Nanobody Changes Modelled Against a Shikimate Kinase

The target is shikimate kinase from Catonella, numbered, like the binder, sequentially along the chain shown: MMKNIVLIGFMGSGKTTIGKSLEEKTDMVFVDTDELIEAYEGCKISEIFADKGEAYFRRLENETLKNLLASTDNKVISTGGGIIINQANIPLLKQLGKVFYLRIKPETVLERLEGDKTRPLLIGEDKLVKVEQLMTDRKELYEMAADKTIDTDGLSVSEIVGKILEDFT
The binder is a nanobody, and its starting sequence is: QVQLQESGGGLVQAGGSLRLSCAASGSLASYDLVGWYRQAPGKEREFVAAIYRDGSISYADSVKGRFTISRDNAKNTVYLQMNSLKPEDTAVYYCAVLDLLLLYQMYWGQGTQVTVSS

The two are predicted to dock like this:
């Protein structure tokens, strides 16, 4: 019945890397909802936010999920980090297929933020506390949307892919 | 949560200039967009100017050549220099940032009133 793998989680949680590995190891096709939105709009997501606003972008996310529901199955669908902000998307994600939440610890998010040369370090006091609070605001929504949560810290890409395929089949 | 505070608004005659400032509690360099928007009475909030993470700058057609956006990362502040002001520039001006890394959200300041009299 479920014919797609759906990946949710924060940017940097490994959705793209895991999704492409799943594509390599199966006959499934990798798609990314943010890339679909950019292709449809002809511009970058940041430009969509600037020119059309957040509410418009949220509608694009919703419409993209509806279009995927109407399309052929057998996909690994990676989603943007904000896909669950519009809670009307949660039932759509569950209808699309089996939803895997790729969960990472705040410490790992902070490490990736500090190592990303394109995104400077957060300003101010305890950076870990800031990251924890940002993640807490979204944790419940990801958990509500997920059919399965995978704690990814300490696991290789191969191990995570194996867990997904075991649960999917 | 990011806190943004605008300042520098006020009353000015047409043809005059104002400089708006926005102080941020988080690093401005970390956002995918840092920008200015405005909302006139009875109208929707509209885009004015933005600096993107790659350093490129965009302006609304109505303000090109008259407004200049800039930022000072050391002071964690973004500016809007508004020259040759017109009565149609009258609005509440909002500073905004976009985070596409963790939260996929826009964050808004409280706004500062700019009034341009003829």
């Amino acid at each position: 019945m479920m014919k797609n793998i759906v990946l949710i989680g924060f940017m940097g949680s490994g959705k793209t890397t895991i999704g492409k590995s799943l594509e390599e190891k199966t006959d499934m096709v990798f798609v990314d909802t943010d890339e679909l939105i950019e292709a449809y709009e002809g511009c970058k997501i940041s430009e969509i936010f600037a020119d059309k606003g957040e509410a418009y972008f949220r509608r694009l996310e919703n419409e993209t999920l509806k279009n995927l529901l109407a399309s052929t199955d057998n996909k690994v669908i990676s989603t943007g980090g904000g896909i669950i902000i519009n809670q009307a998307n949660i039932p759509l994600l569950k209808q699309l297929g089996k939803v895997f939440y790729l969960r990472i610890k705040p410490e790992t998010v902070l490490e990736r933020l500090e190592g990303d040369k394109t995104r400077p370090l957060l300003i101010g006091e305890d950076k870990l506390v800031k990251v924890e609070q940002l993640m807490t605001d979204r944790k419940e929504l990801y958990e509500m949307a997920a059919d399965k949560t995978i704690d990814t810290d300490g696991l290789s890409v191969s191990e995570i892919v194996g867990k997904i395929l075991e649960d999917f089949t | 949560q990011v806190q943004l505070q605008e300042s520098g608004g006020g009353l000015v005659q047409a043809g005059g200039s104002l400089r708006l400032s926005c102080a941020a509690s988080g690093s401005l360099a970390s956002y995918d967009l840092v920008g200015w928007y405005r909302q006139a009475p009875g109208k929707e909030r509209e885009f004015v100017a933005a600096i993107y993470r790659d350093g490129s700058i965009s302006y609304a057609d109505s303000v090109k050549g008259r407004f200049t956006i800039s930022r000072d990362n050391a002071k964690n502040t973004v500016y809007l220099q508004m020259n040759s002001l017109k009565p149609e520039d009258t609005a509440v001006y909002y500073c905004a940032v976009l985070d596409l890394l963790l939260l996929y959200q826009m964050y808004w300041g409280q706004g500062t009133q700019v009034t341009v009299s003829s």
Every structure here, and every effect on binding, was computed from models and not measured, so each outcome should be read as a prediction.

Candidate 1. The L100Y variant bound the target about as well as the template, probably. Position 100 is in CDR3, where the binder's L100 lay against the target's I45, S46 and F49. Y100 kept I45 and F49, lost S46, and added F57 and D34, the last through a hydrogen bond as well. The binder's Y104 also gained F10 and a side-chain hydrogen bond to the backbone of M11. Against this, A29 lost P120, L103 lost R138, and the backbone of S30 lost its hydrogen bond to R119. Gains and losses may simply have cancelled. The template stayed as it was.

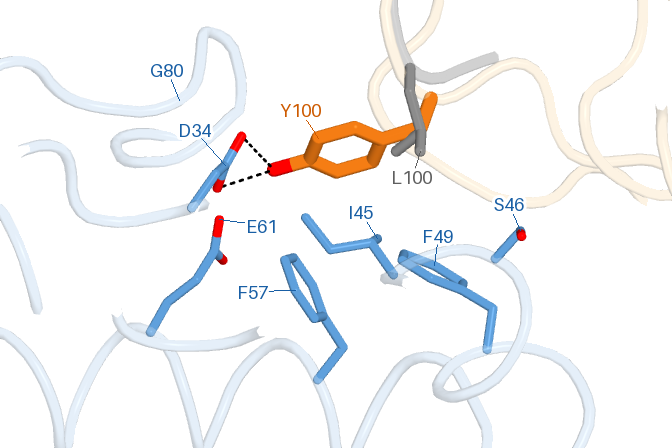
Close-up of L100Y, with the old side chain in gray, the new one in orange, and target residues including D34, I45, S46, F49 and F57 in blue. Each close-up shows one of several predicted models, with close polar atoms joined by dashes; the text follows the consensus of the predictions, so the two can differ.

Candidate 2. As for L101W, the binder was predicted to end up binding about as well as before. L101, also in CDR3, sat against the target's M11, L113 and R119. W101 kept all three and reached G12 and V109 too, while the binder's R53 picked up contact with T118. The larger aromatic side chain thus touched more of the target, yet no gain was predicted, and the contacts do not say why. One inference is that leucine already filled this spot well enough. The template was unchanged.

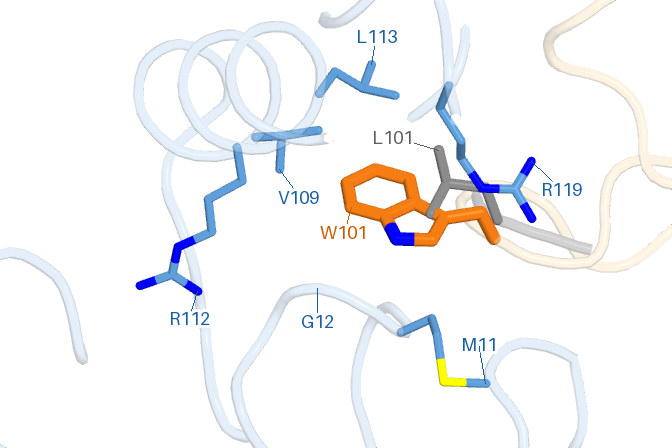
Close-up of L101W beside the target's M11, G12, V109, L113 and R119.

Candidate 3. With L98N, the binder likely ranked far below the template. L98 is a CDR3 residue that rested on the target's S46 and F49. For N98 the model gave no placement reliable enough to read, so its contacts cannot be compared in detail. What is certain is the chemistry of the swap: a greasy side chain gave way to a polar amide, which is probably a poor partner for the aromatic ring of F49. The change was dropped.

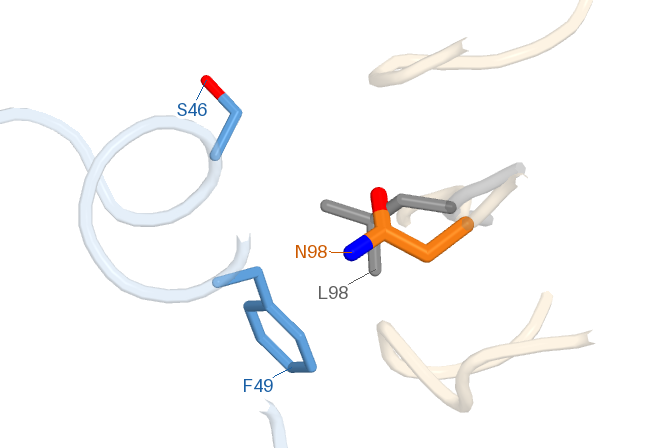
Close-up of L98N, laid onto the earlier design's pose, with the target's S46 and F49.

Candidate 4. From what the model says, A29F likely enhanced binding. In CDR1, the small A29 had touched the target's P120; F29 lay instead against L134. Other binder residues shifted as well: Y31 met P120, R53 met T118 and N76 met L122, while the backbone of S30 lost its hydrogen bond to R119. The likeliest reason is size, since phenylalanine offers far more nonpolar surface than alanine to a residue such as L134. A29F was carried forward, and the template now held F29.

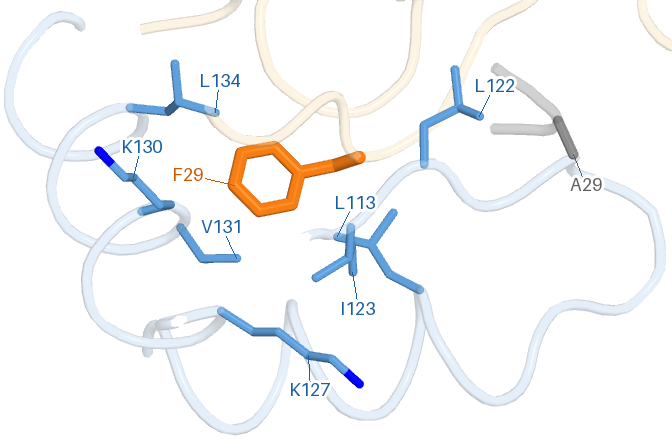
Close-up of A29F, the old binder laid onto the new pose, near the target's L113, L122, I123 and L134.

Candidate 5. The L33F variant showed improved binding to the target, as modelled. L33, in CDR1, had touched only the target's A50. F33 kept A50 and added S46 and F49. There was a price elsewhere: the binder's S30 lost R119, Y31 lost P120 and N76 lost L122. The broader aromatic side chain probably repaid that by covering more of the surface formed by S46, F49 and A50. L33F was carried forward, joining A29F in the template.

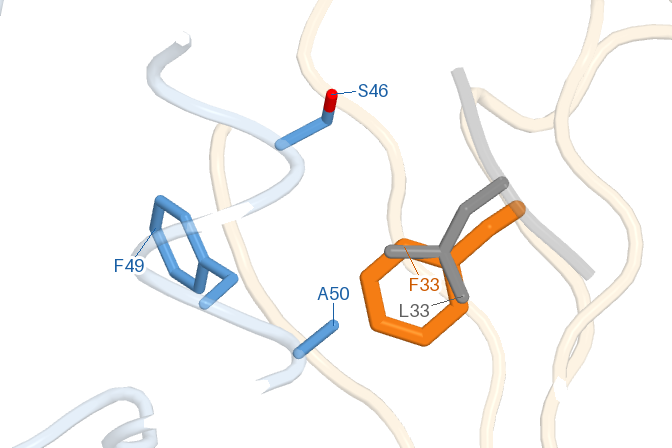
Close-up of L33F against the target's S46, F49 and A50.

Candidate 6. The variant with F29S and R53S together bound the target far worse, probably. In this template F29 (CDR1) made only slight contact with the target's R119 and P120, and S29 rested on P120. R53 (CDR2) had hydrogen-bonded to T118 and lain along R119 despite their matching positive charges; S53 kept no more than a faint touch on T118. The binder's Q105 also lost E54 and I85. The shorter serine at 53 plainly gave up contact, but with two changes made at once, the loss cannot be assigned to either. Both were dropped.

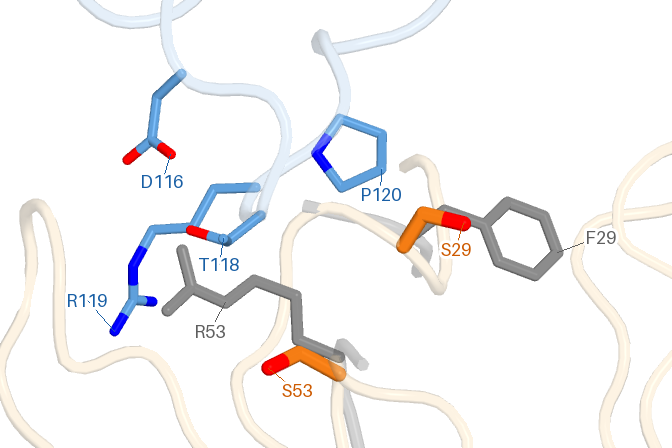
Close-up of F29S and R53S near the target's T118, R119 and P120.

Candidate 7. As for G26W, the binder was expected to end up binding about as well as before. G26, at the start of CDR1, had only grazed the target's I123 and K130. W26 settled against L122 and L134, and the neighbouring S27 gained I123, while Q105, over in CDR3, lost E54. A large aromatic side chain did find nonpolar company here, but the added contact seems to have been worth little overall. The template was unchanged.

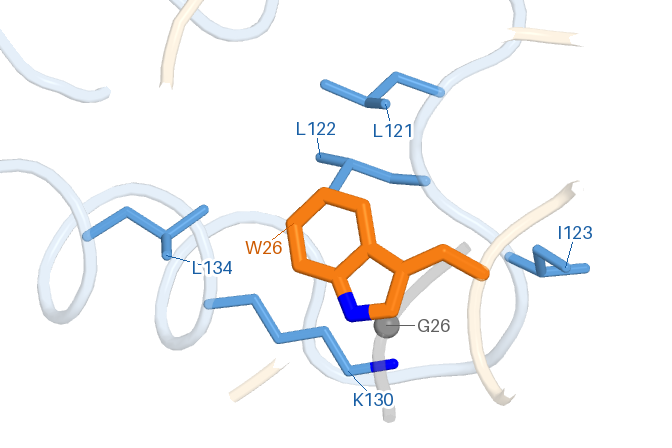
Close-up of G26W with the target's L121, L122, I123, K130 and L134.

Candidate 8. With Q105R, the binder likely ranked alongside the template. Q105, in CDR3, had rested on the target's E54 and I85 and hydrogen-bonded to R138. R105 gave up those contacts for a salt bridge with E54. Opposite charges suit each other, but the new pairing cost the hydrogen bond to R138, so one polar interaction may have been traded for another of similar worth. The change was not kept.

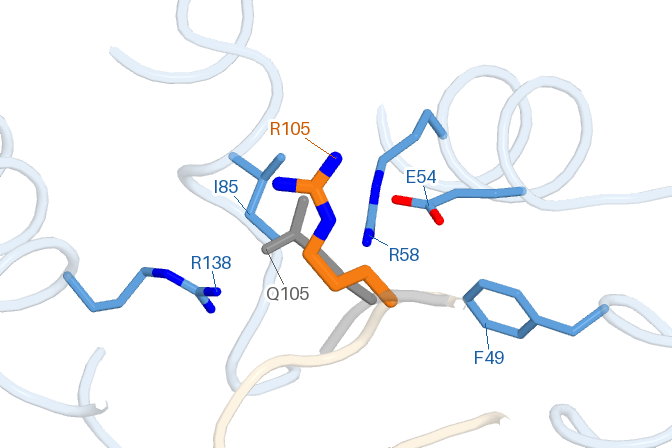
Close-up of Q105R among the target's E54, R58, I85 and R138.

Candidate 9. From what the model says, L98V likely diminished binding. This was the same CDR3 position as in L98N, and the template's L98 still lay against the target's S46 and F49. V98 kept F49 but lost S46. Valine is as nonpolar as leucine but shorter, so the shortfall here was probably one of reach, where asparagine had the added burden of polarity. The template kept L98.

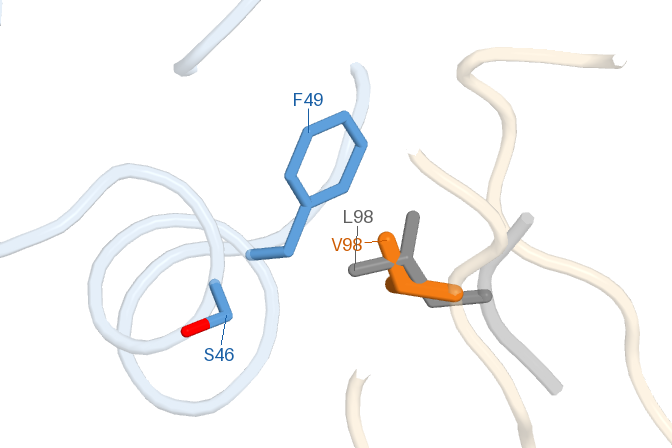
Close-up of L98V with the target's S46 and F49.

Candidate 10. The variant carrying Y52F and Q105R showed improved binding to the target, by prediction. In CDR2, Y52 had rested only on the target's S46 in this template; F52 touched S46, E47 and A50. In CDR3, R105 again exchanged the Q105 contacts with E54, I85 and R138 for a salt bridge with E54, now with the like charge of R138 close by. Q105R alone had made no clear difference to this same template, so the gain points to Y52F, or to the two acting together. Losing the tyrosine's hydroxyl may have let the ring sit more comfortably beside A50. Both changes were carried forward.

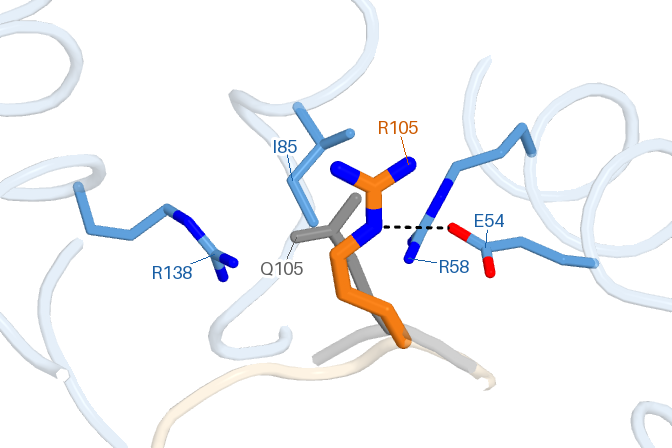
Close-up of Q105R, one of the two changes, with the target's E54, R58, I85 and R138.

Candidate 11. The L28R variant bound the target far worse, probably. L28, in CDR1, had no steady contact with the target. R28 gained some: it lay against L122, and its backbone hydrogen-bonded to the backbone of L122. The binder's R53 also met T118, but R105 now came close to the like-charged R58. More contact therefore did not mean better predicted binding. The new positive charge found no acidic partner on the target, which may be part of the cost. L28 stayed in the template.

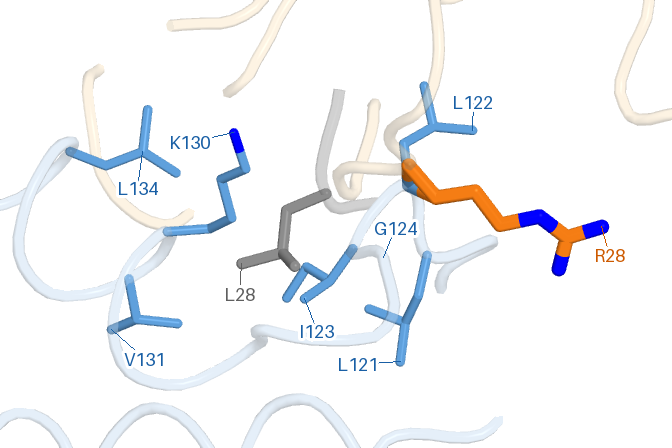
Close-up of L28R near the target's L121, L122, I123, K130 and L134.

Candidate 12. As for F29Y with L100F, the binder was predicted to end up binding worse. F29 (CDR1) had no steady contact in this template, and Y29 rested on the target's P120. In CDR3, F100 exchanged S46 for D34 and F57 while keeping I45 and F49. The binder's Y104 gained F10 and a side-chain hydrogen bond to the backbone of M11, but lost its hydrogen bond to D34 and its contacts with F57 and G80. A bulky ring at 100 may have crowded Y104 away from those residues, though the two changes were never separated. Neither was kept.

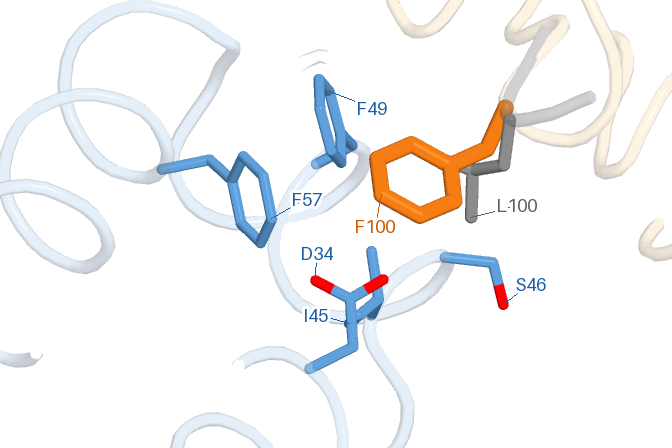
Close-up of L100F, one of the two changes, with the target's D34, I45, S46, F49 and F57.

Candidate 13. With L28F, the binder likely ranked below the template. F28 (CDR1) lay against the target's L113, L122 and L134, where L28 had held nothing steadily. Elsewhere in the binder, Y31 gained P120, R53 gained T118 and D99 formed a salt bridge with R119; only the contact between L100 and S46 was lost. On paper this looks like a gain, and the contacts do not explain the result. Since F28 carries no charge, charge cannot be the whole reason that changes at this position fared poorly. L28 was retained.

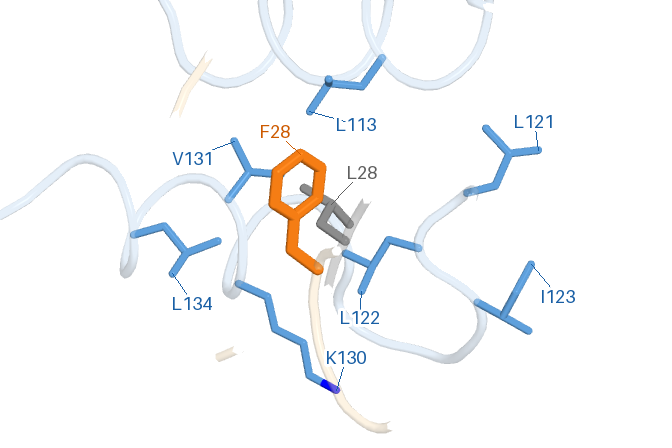
Close-up of L28F near the target's L113, L121, L122, I123 and L134.

Candidate 14. From what the model says, L103T likely enhanced binding. In CDR3, L103 had rested on the target's L134, with its backbone hydrogen-bonded to R138. T103 did exactly the same. The recorded difference lay next door but one, where the binder's R105 gained contact with E54 and I85. The contacts at 103 itself thus explain little; perhaps a smaller, more polar side chain is simply better suited to a place beside the charged R138. L103T was carried forward.

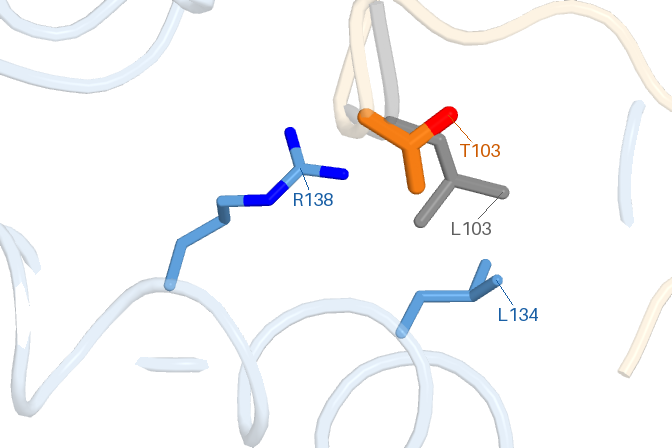
Close-up of L103T with the target's L134 and R138.

Candidate 15. The variant with R53D and L98Y showed much reduced binding to the target, as modelled. In CDR2, R53 had lain along the target's R119 despite the like charge; D53 stayed there and formed a salt bridge with it. In CDR3, Y98 kept F49 but lost S46. Nearby binder residues moved too: L100 gave up I45 and F49 for M11, and L101 lost R119, while L28 gained L121 and Y31 gained P120. The better-matched charge at 53 did not rescue the pair. The bulkier, more polar tyrosine may have disturbed its CDR3 neighbours, but the changes were not tested apart. Both were dropped.

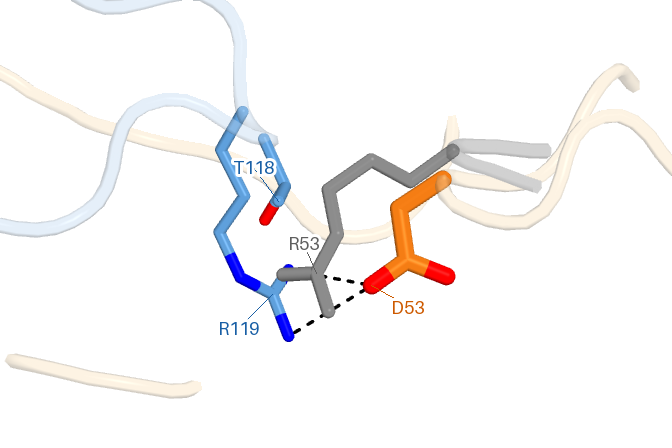
Close-up of R53D, one of the two changes, with the target's T118 and R119.

Candidate 16. The Y104T variant bound the target far worse, probably. Y104, in CDR3, had hydrogen-bonded to the target's D34 and lain against D34, F57, G80, G81 and G82, with its backbone hydrogen-bonded to R58. T104 kept the backbone bond and made a side-chain hydrogen bond to the backbone of G82, but of the wider contact only G82 remained. The binder's F47 also lost A50, while S27 gained L134 and F29 gained L113 and K130. Threonine is probably too small to replace the aromatic ring. Y104 stayed.

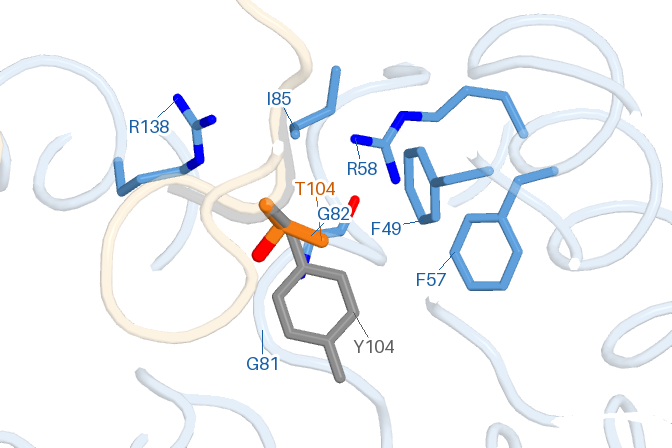
Close-up of Y104T with the target's F49, F57, R58, G81 and G82.

The best design was therefore candidate 14, the template carrying A29F, L33F, Y52F, L103T and Q105R, and it was predicted to bind far better than the starting nanobody: QVQLQESGGGLVQAGGSLRLSCAASGSLFSYDFVGWYRQAPGKEREFVAAIFRDGSISYADSVKGRFTISRDNAKNTVYLQMNSLKPEDTAVYYCAVLDLLLTYRMYWGQGTQVTVSS

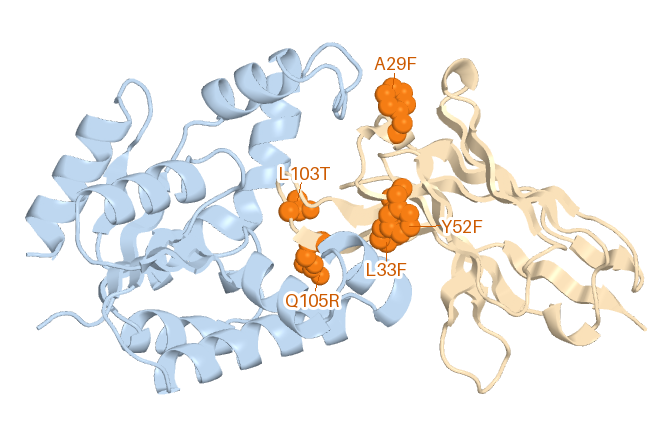
The whole final complex, target in pale blue and binder in pale orange, with the side chains that differ from the start shown as orange spheres.

Taken together, the predictions favor a binder that presents nonpolar and aromatic side chains to the target's helical surface around S46, F49 and A50. Position 98 wants leucine: asparagine and valine both fared worse, and tyrosine fell far behind in company with R53D. Positions 33 and 52 favor phenylalanine, the second with some doubt because Y52F arrived together with Q105R. Position 104 wants a tyrosine, which reaches D34, F57 and the glycines at 80 to 82; threonine was far too little.

Other positions were more tolerant or less clear. Phenylalanine at 29 was favored over alanine, while serine and tyrosine there were tried only alongside other changes. Leucine served at 100 and 101, where larger aromatics brought no predicted gain. Threonine suited 103, and arginine was acceptable at 105, facing E54. Position 28 is best left as leucine, since both arginine and phenylalanine lowered the prediction. R53 is prudently kept, although neither replacement was tested alone. The binder's D32, in a salt bridge with R119, was never varied, so its importance remains an inference.

What to avoid, on these predictions, is polarity or lost length at 98, a small side chain at 104, and the assumption that more contacts mean tighter binding: L28F, L28R and L101W all added contacts without a predicted benefit.